The starting design was a nanobody modelled against an arthropod SSU72, the RNA polymerase II subunit A C-terminal domain phosphatase.

Target sequence: MMCDLKVAVVCSSNQNRSMEAHAFLGKKGFKVRSFGSGNQVKLPGPAPDKPNVYDFSISYEQMYQDLLSKDKALYTQNGLLHMLDRNRRIKSHPERFQSCYESFDVIFTVEERVYDQVVEELATRFQ

Starting nanobody: QVQLVESGGGLVQPGRSLRLSCAASGYDVGLYDNAWYRQAPGKQRELVASINWFGRTNYADSVKGRFTISRDNGKNTVYLQMNSLKPEDTAVYYCNVDYGKYWGQGTQVTVSS

Predicted structure:
Amino acid sequence: MMCDLKVAVVCSSNQNRSMEAHAFLGKKGFKVRSFGSGNQVKLPGPAPDKPNVYDFSISYEQMYQDLLSKDKALYTQNGLLHMLDRNRRIKSHPERFQSCYESFDVIFTVEERVYDQVVEELATRFQ
Amino acid sequence: QVQLVESGGGLVQPGRSLRLSCAASGYDVGLYDNAWYRQAPGKQRELVASINWFGRTNYADSVKGRFTISRDNGKNTVYLQMNSLKPEDTAVYYCNVDYGKYWGQGTQVTVSS
């Protein structure tokens, strides 16, 4: 059961909401890709002003091993290691929307800020 | 530096609604656990509602079905929608991040006829 529509799902860091949607839509047979629209991947850290920050080229496996080595108890307890384990089963690394020029029939954005970033990117492509 | 500024409190009649806002700066509300606590005169501060960074919510039994915690990551703001207010809900309401480490100044909610 396959849908012909090419679907993109976009959040900020391509970690939580867009990957959950990716898994769901993929199971339904959609041609789905997922992205982040942010400049960097940001994940919770040991304090509100100390997030874990990665470039989009870093794999979910590398993020997993980095957080595991930094504080296994914290990142098991807050669910990040479980999330990264789910993500790495879907694809190897997060992807930035602005770096992918593939055309999509439908683009889902998880919030208004992400919508604005996606629309801005698409507008520059018609230059 | 983390700052939290609550607003939206006031005096309202029983059965009415209020929406509290917590404007945050110095961190991204979507990356951390955020909570609302309240403190009535002569009582200990108590958890009312929380939302973890995955979006999972938790509520005190006394407010379940009446209150809703939410957030807007683009405005970096956490909300508490309070419906069907009762005199027992009268308290100072505090916004919190990081399991009680950072607090706002509080906003007074008074439910009285």

Nanobody residues Tyr27, Tyr32, Val97, Asp98 and Tyr102 gathered around Pro48 in a target loop, and Tyr32 also hydrogen-bonded to that loop's backbone. Leu31 rested on target Lys42 and Leu43, while Trp53 and Phe54 in CDR2 covered a patch including target Leu80 and Met83.

Residues are the nanobody's unless assigned to the target, and numbering is sequential rather than by an antibody scheme. All structures and effects on binding were computed, not measured.

## Step 1: Position 54

As a result of Phe54Thr, predicted affinity decreased. Threonine kept contact with target Asn16 and added a hydrogen bond from its own backbone, but lost the ring's packing against target Gly79 and Met83. A small polar group probably suited this patch poorly.

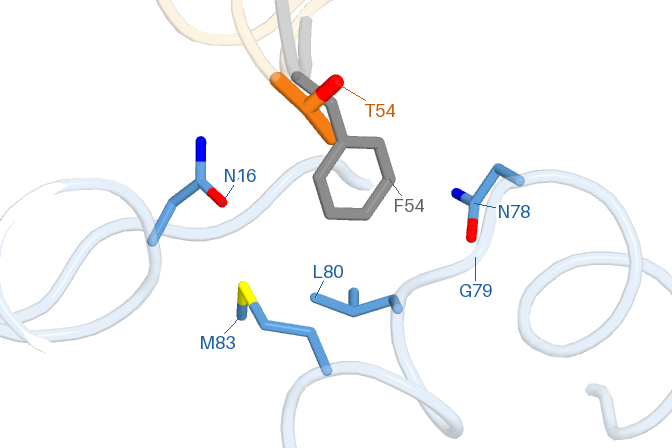
Phe54Thr beside target Asn16, Gly79 and Met83, with the old side chain gray, the new one orange and target residues blue. Only one of the repeated predictions is pictured each time, with dashes for its possible hydrogen bonds; only those that persist from model to model count as bonds in the text.

## Step 2: Positions 27 and 31

Tyr27Arg with Leu31Tyr was expected to weaken the complex greatly. The original residues lay against target Pro48 and the Lys42–Leu43 strand, respectively. The variant could not be placed reliably, leaving the cause unresolved.

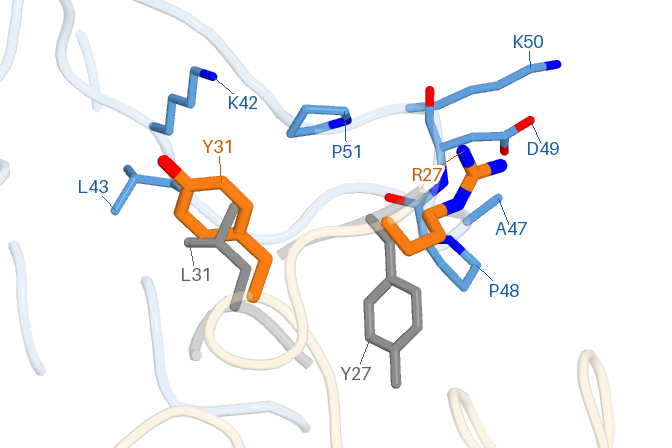
Tyr27Arg and Leu31Tyr overlaid on the earlier pose, near target Lys42, Leu43 and Pro48.

## Step 3: Positions 26 and 54

Gly26Lys and Phe54Trp made modelled binding weaker. Lysine, like glycine, only grazed the target. Tryptophan added contact with target Leu80 and a hydrogen bond to the target's Asn78 backbone, and Asp28 gained a salt bridge to target Lys42. These gains did not explain the decline.

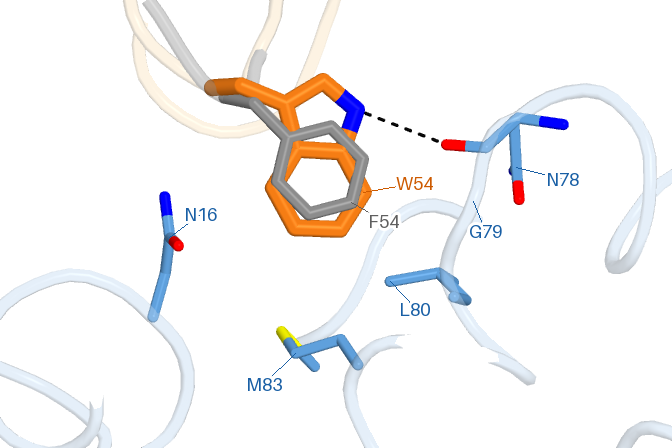
Phe54Trp among target Asn16, Asn78, Leu80 and Met83.

## Step 4: All three CDRs

With Tyr27Gly, Trp53Phe, Phe54Tyr and Asp98Asn, computed affinity fell. Tyr54 made new hydrogen bonds to the target backbone, and Asn98 stayed on target Pro48. However, Gly27 scarcely reached that proline, and Phe53 lost target Leu43 and Met83. Reduced nonpolar packing may have outweighed the polar gains.

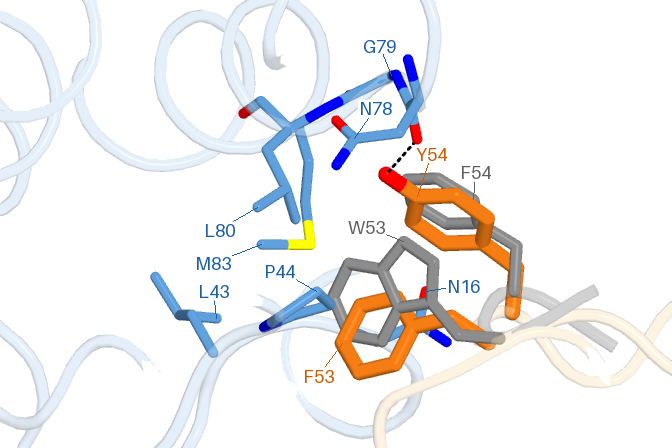
Trp53Phe and Phe54Tyr near target Pro44, Asn78, Leu80 and Met83.

## Step 5: Positions 26 and 54 again

Gly26Lys with Phe54Tyr was predicted to destabilize the complex severely. No dependable arrangement emerged to show what replaced phenylalanine's packing. Each substitution had appeared earlier in a variant with a defined interface, so neither could be blamed alone.

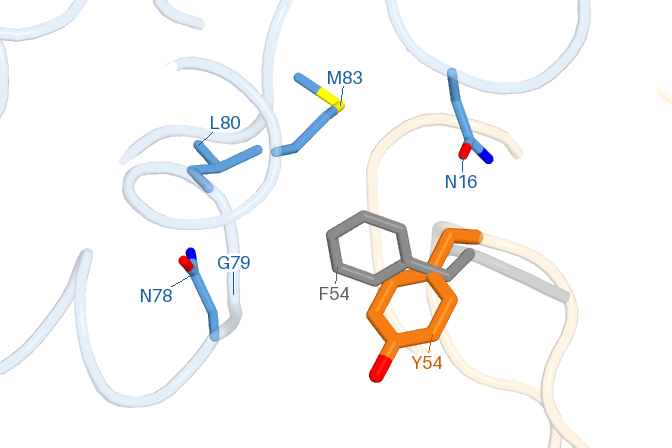
Phe54Tyr superimposed on the earlier pose, beside target Asn16, Gly79 and Met83.

## Step 6: Positions 32 and 98

Tyr32Phe and Asp98Trp made predicted binding little different. Without the hydroxyl, Phe32 lost the hydrogen bonds to the target loop, along with contact with its Pro44. Trp98 spread across target Ala47 and Pro48, possibly compensating. The pair was not kept.

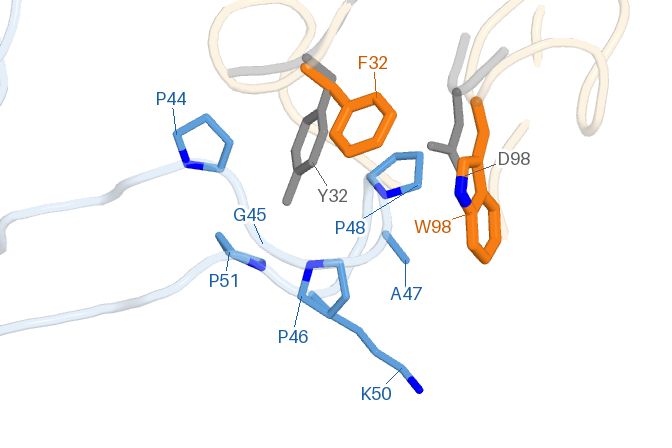
Tyr32Phe and Asp98Trp around target Pro44, Ala47 and Pro48.

## Step 7: Around the target proline

Following Tyr27Leu, Tyr32Phe, Val97Asp and Tyr102Phe, predicted affinity dropped sharply. The replaced residues had all touched target Pro48, and the variant had no trustworthy placement. Removing a ring and introducing charge plausibly disrupted the proline's nonpolar enclosure.

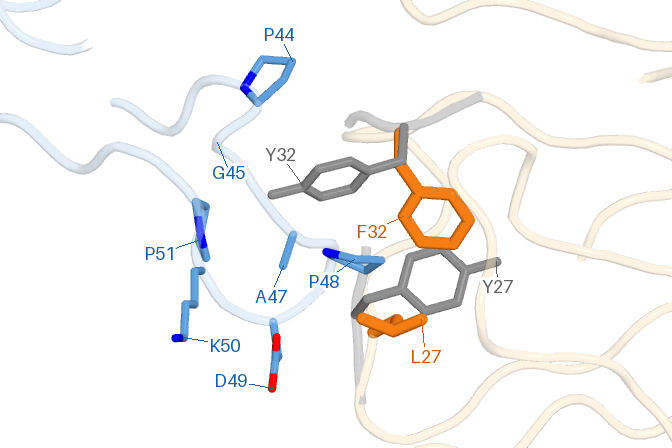
Tyr27Leu and Tyr32Phe laid over the earlier pose, near target Ala47 and Pro48.

## Step 8: Position 32

Tyr32Glu was expected to weaken the complex markedly. Its new contacts could not be established, but glutamate offers neither an aromatic face for the target's prolines nor a hydroxyl to donate a hydrogen bond, which probably mattered.

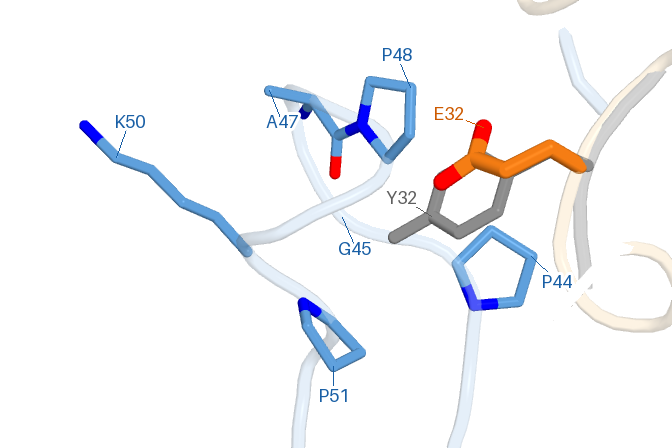
Tyr32Glu overlaid on the earlier pose, beside target Pro44, Gly45 and Pro48.

## Step 9: Positions 31 and 32

Leu31Arg and Tyr32Arg made computed binding much weaker. The bound geometry was uncertain. Positive charge where leucine had met target Lys42 may have been repelled, compounding the loss of the tyrosine ring.

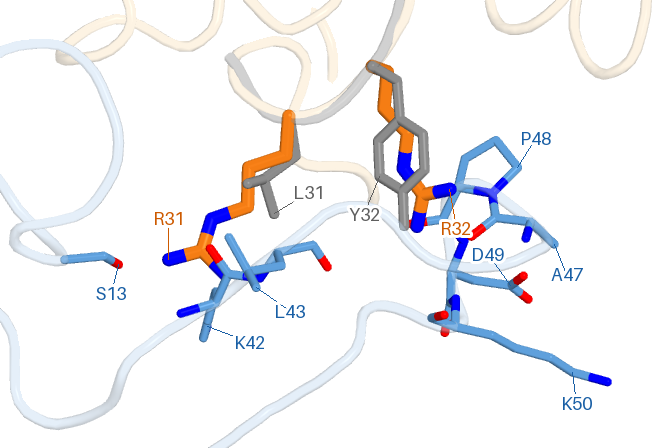
Leu31Arg and Tyr32Arg set on the earlier pose, near target Lys42, Leu43 and Pro48.

## Step 10: Position 54 again

As a result of Phe54Leu, predicted affinity increased, and the variant replaced the starting design as the current lead. Leucine only brushed target Asn16, Asn78 and Met83, so contacts did not explain the gain. Perhaps a medium nonpolar side chain fitted more easily than a ring or a polar threonine.

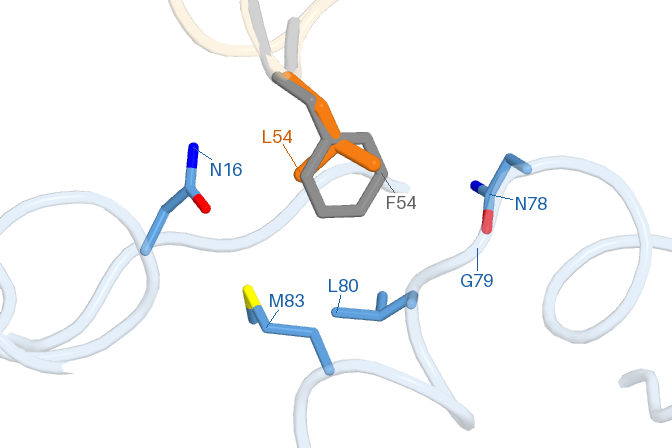
Phe54Leu beside target Asn16, Asn78 and Met83.

## Step 11: Positions 30 and 34

Gly30Asp with Asn34His was expected to strengthen the complex, and both joined the current lead. Neither position had engaged the target consistently, and His34 still did not. Asp30, however, formed a salt bridge with target Arg113, while Asp28 paired with target Lys42. Charge complementarity may have helped, although neither substitution was tested alone.

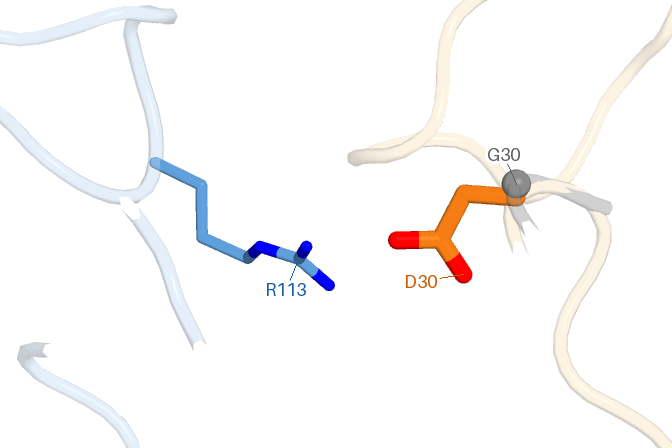
Gly30Asp with target Arg113.

## Step 12: CDR1 and CDR2

Leu31Asp, His34Asn, Trp53Phe and Leu54Phe made modelled binding far weaker. In the current lead, Leu31 lay along the target strand, and Trp53 both covered nonpolar surface and hydrogen-bonded to the target's Asn78 backbone. Disturbing these interactions could have contributed, but the variant yielded no credible structure to check.

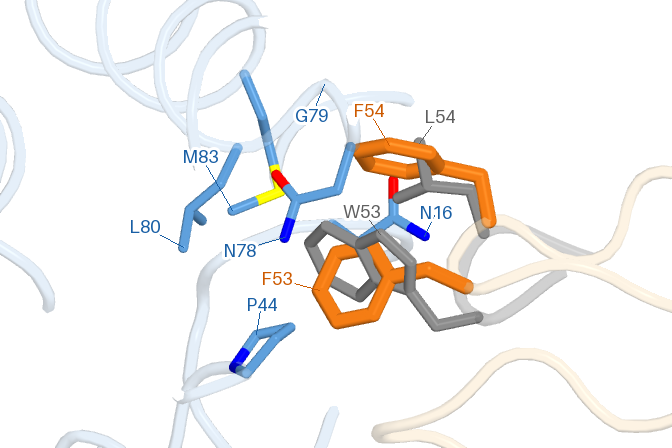
Trp53Phe and Leu54Phe superimposed on the earlier pose, near target Asn16, Asn78 and Leu80.

## Step 13: Positions 28 and 98

After Asp28Glu and Asp98Asn, predicted affinity roughly held. The longer acid still paired with target Lys42, and the neutral amide still rested on target Pro48, suggesting that this contact needed no charge. The current lead stayed unchanged.

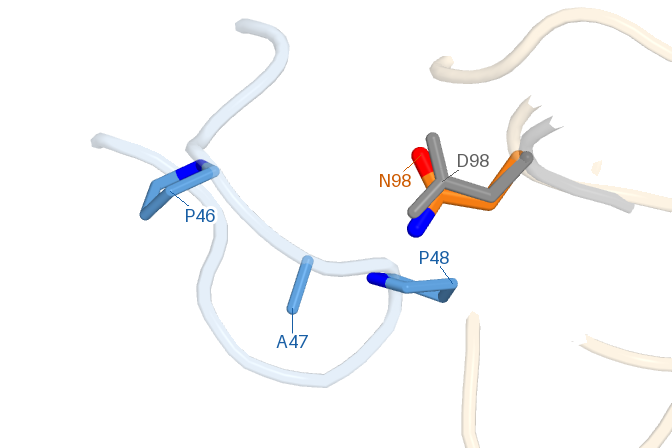
Asp98Asn beside target Pro46, Ala47 and Pro48.

## Step 14: Positions 32 and 53

Tyr32Ser with Trp53Leu was predicted to weaken the complex substantially. Both aromatics had touched target Pro44 and hydrogen-bonded to the target backbone. Their smaller replacements probably could not span those distances, though the variant's placement remained uncertain.

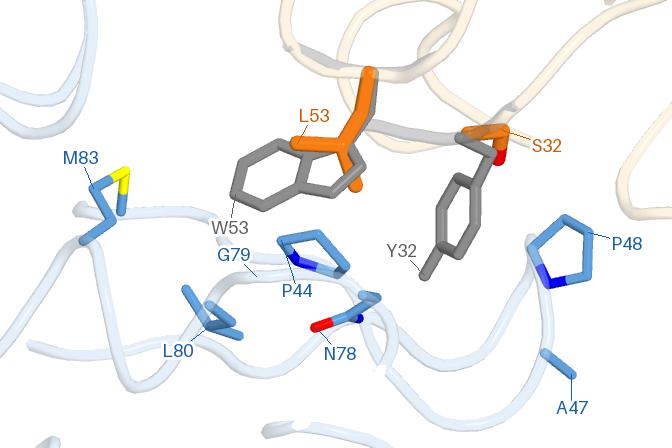
Tyr32Ser and Trp53Leu overlaid on the earlier pose, near target Pro44, Pro48 and Leu80.

## Step 15: CDR2 and CDR3

Asn52Thr, Asp98Asn, Tyr99Gly and Lys101Gln made computed binding stronger, and all entered the current lead. Unlike lysine, Gln101 hydrogen-bonded to the backbone of target Pro46, and Leu54 now met target Gly79. Asn98 remained on target Pro48, while positions 52 and 99 still lacked lasting contacts. The new hydrogen bond was a plausible contributor but was not isolated.

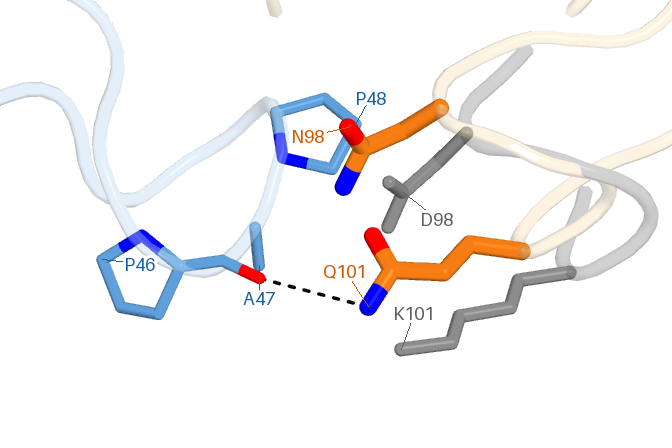
Asp98Asn and Lys101Gln along target Pro46, Ala47 and Pro48.

## Step 16: Position 32 again

As a result of Tyr32Leu, predicted affinity declined. Leucine kept only the packing against target Pro48 and made no hydrogen bonds. Val2, Val97 and Gln101 also lost their contacts with that target loop, suggesting that tyrosine helped seat the wider interface.

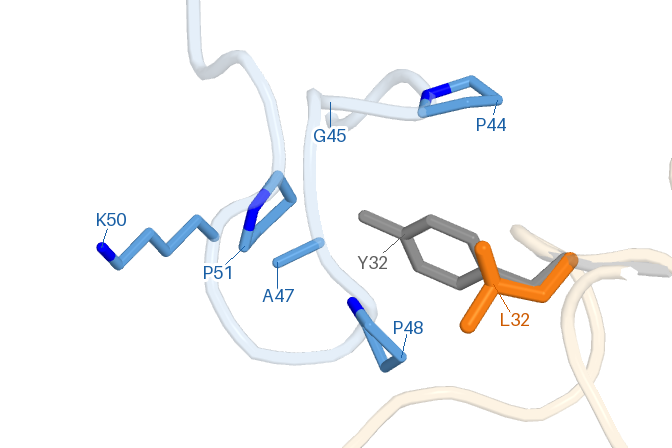
Tyr32Leu facing target Pro44, Gly45, Ala47 and Pro48.

## Step 17: Position 31

Leu31Ile was expected to leave the complex about as stable, and was not adopted. The isomer retained target Lys42 and Leu43 and added target Pro44, while Leu54 lost target Gly79. Either branched nonpolar shape seemed acceptable.

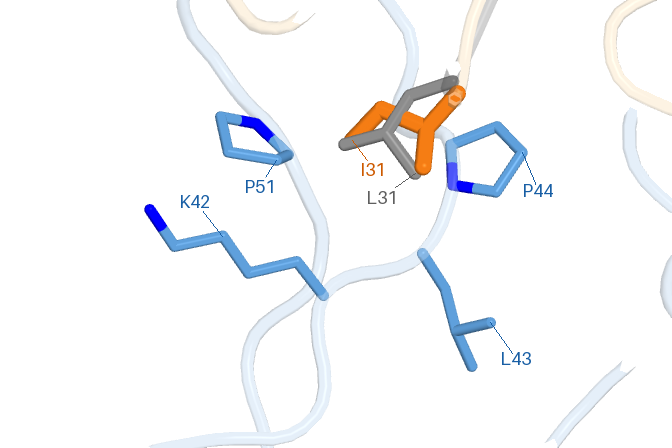
Leu31Ile against target Lys42, Leu43 and Pro44.

## Step 18: Positions 34, 52, 98 and 101

His34Asn, Thr52Asn, Asn98Leu and Gln101Lys made predicted binding weaker. Leu98 added contact with target Ala47, but Lys101 lacked the hydrogen bond to target Pro46, and Leu54 left target Gly79. This was consistent with a role for glutamine without proving one.

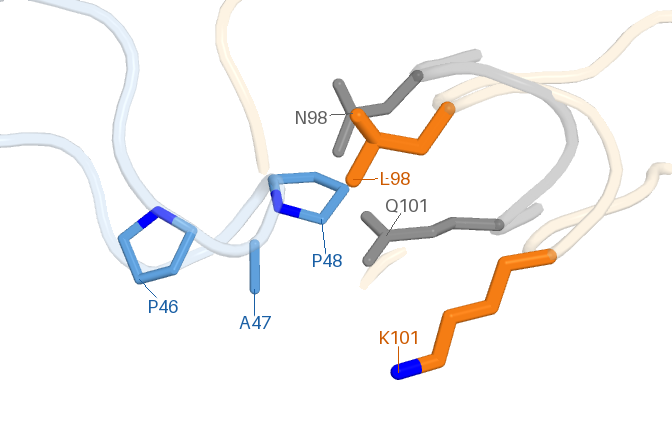
Asn98Leu and Gln101Lys near target Pro46, Ala47 and Pro48.

## Step 19: Positions 34, 53, 98 and 101

With His34Asn, Trp53Phe, Asn98Asp and Gln101Ala, computed affinity fell steeply. Phe53, smaller and lacking the indole NH, lost target Met83 and the hydrogen bond to target Asn78. Ala101 could not bond to target Pro46, and Val2 left target Asp49, although Asp98 still touched target Pro48. The losses probably accumulated.

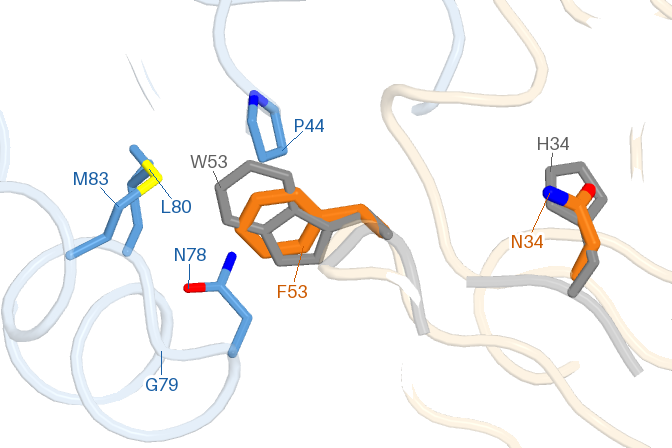
Trp53Phe and His34Asn with target Pro44, Asn78, Leu80 and Met83.

## The resulting design

The best design was the lead from step 15, predicted to bind far better than the start. It carried Gly30Asp, Asn34His, Asn52Thr, Phe54Leu, Asp98Asn, Tyr99Gly and Lys101Gln.

Final nanobody: QVQLVESGGGLVQPGRSLRLSCAASGYDVDLYDHAWYRQAPGKQRELVASITWLGRTNYADSVKGRFTISRDNGKNTVYLQMNSLKPEDTAVYYCNVNGGQYWGQGTQVTVSS

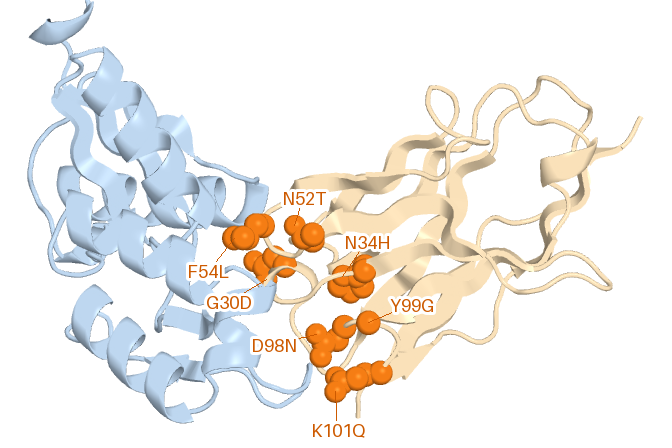
The whole final complex, with the target pale blue, the nanobody pale orange and side chains differing from the start as orange spheres.

Around the edge of the interface, the predictions favored designs with an acid at position 28 facing target Lys42 and glutamine at 101 reaching the target's Pro46 backbone. Asp30 was less clear: in the final model it lay near the like-charged target Glu111, to which framework Asn73 hydrogen-bonded, and its earlier salt bridge was not seen.

At the centre, they favored enclosing target Pro48 with Tyr27, Tyr32, Val97 and Tyr102, while position 98 tolerated some variety. Tyr32 and Trp53 each combined a broad ring with hydrogen bonding to the target backbone, supported by leucine or isoleucine at 31 and leucine at 54. The changes to avoid, several tested only in combination, were nonaromatic residues at 32, smaller ones at 53, threonine or larger rings at 54, and new charges at 27, 31, 32 or 97.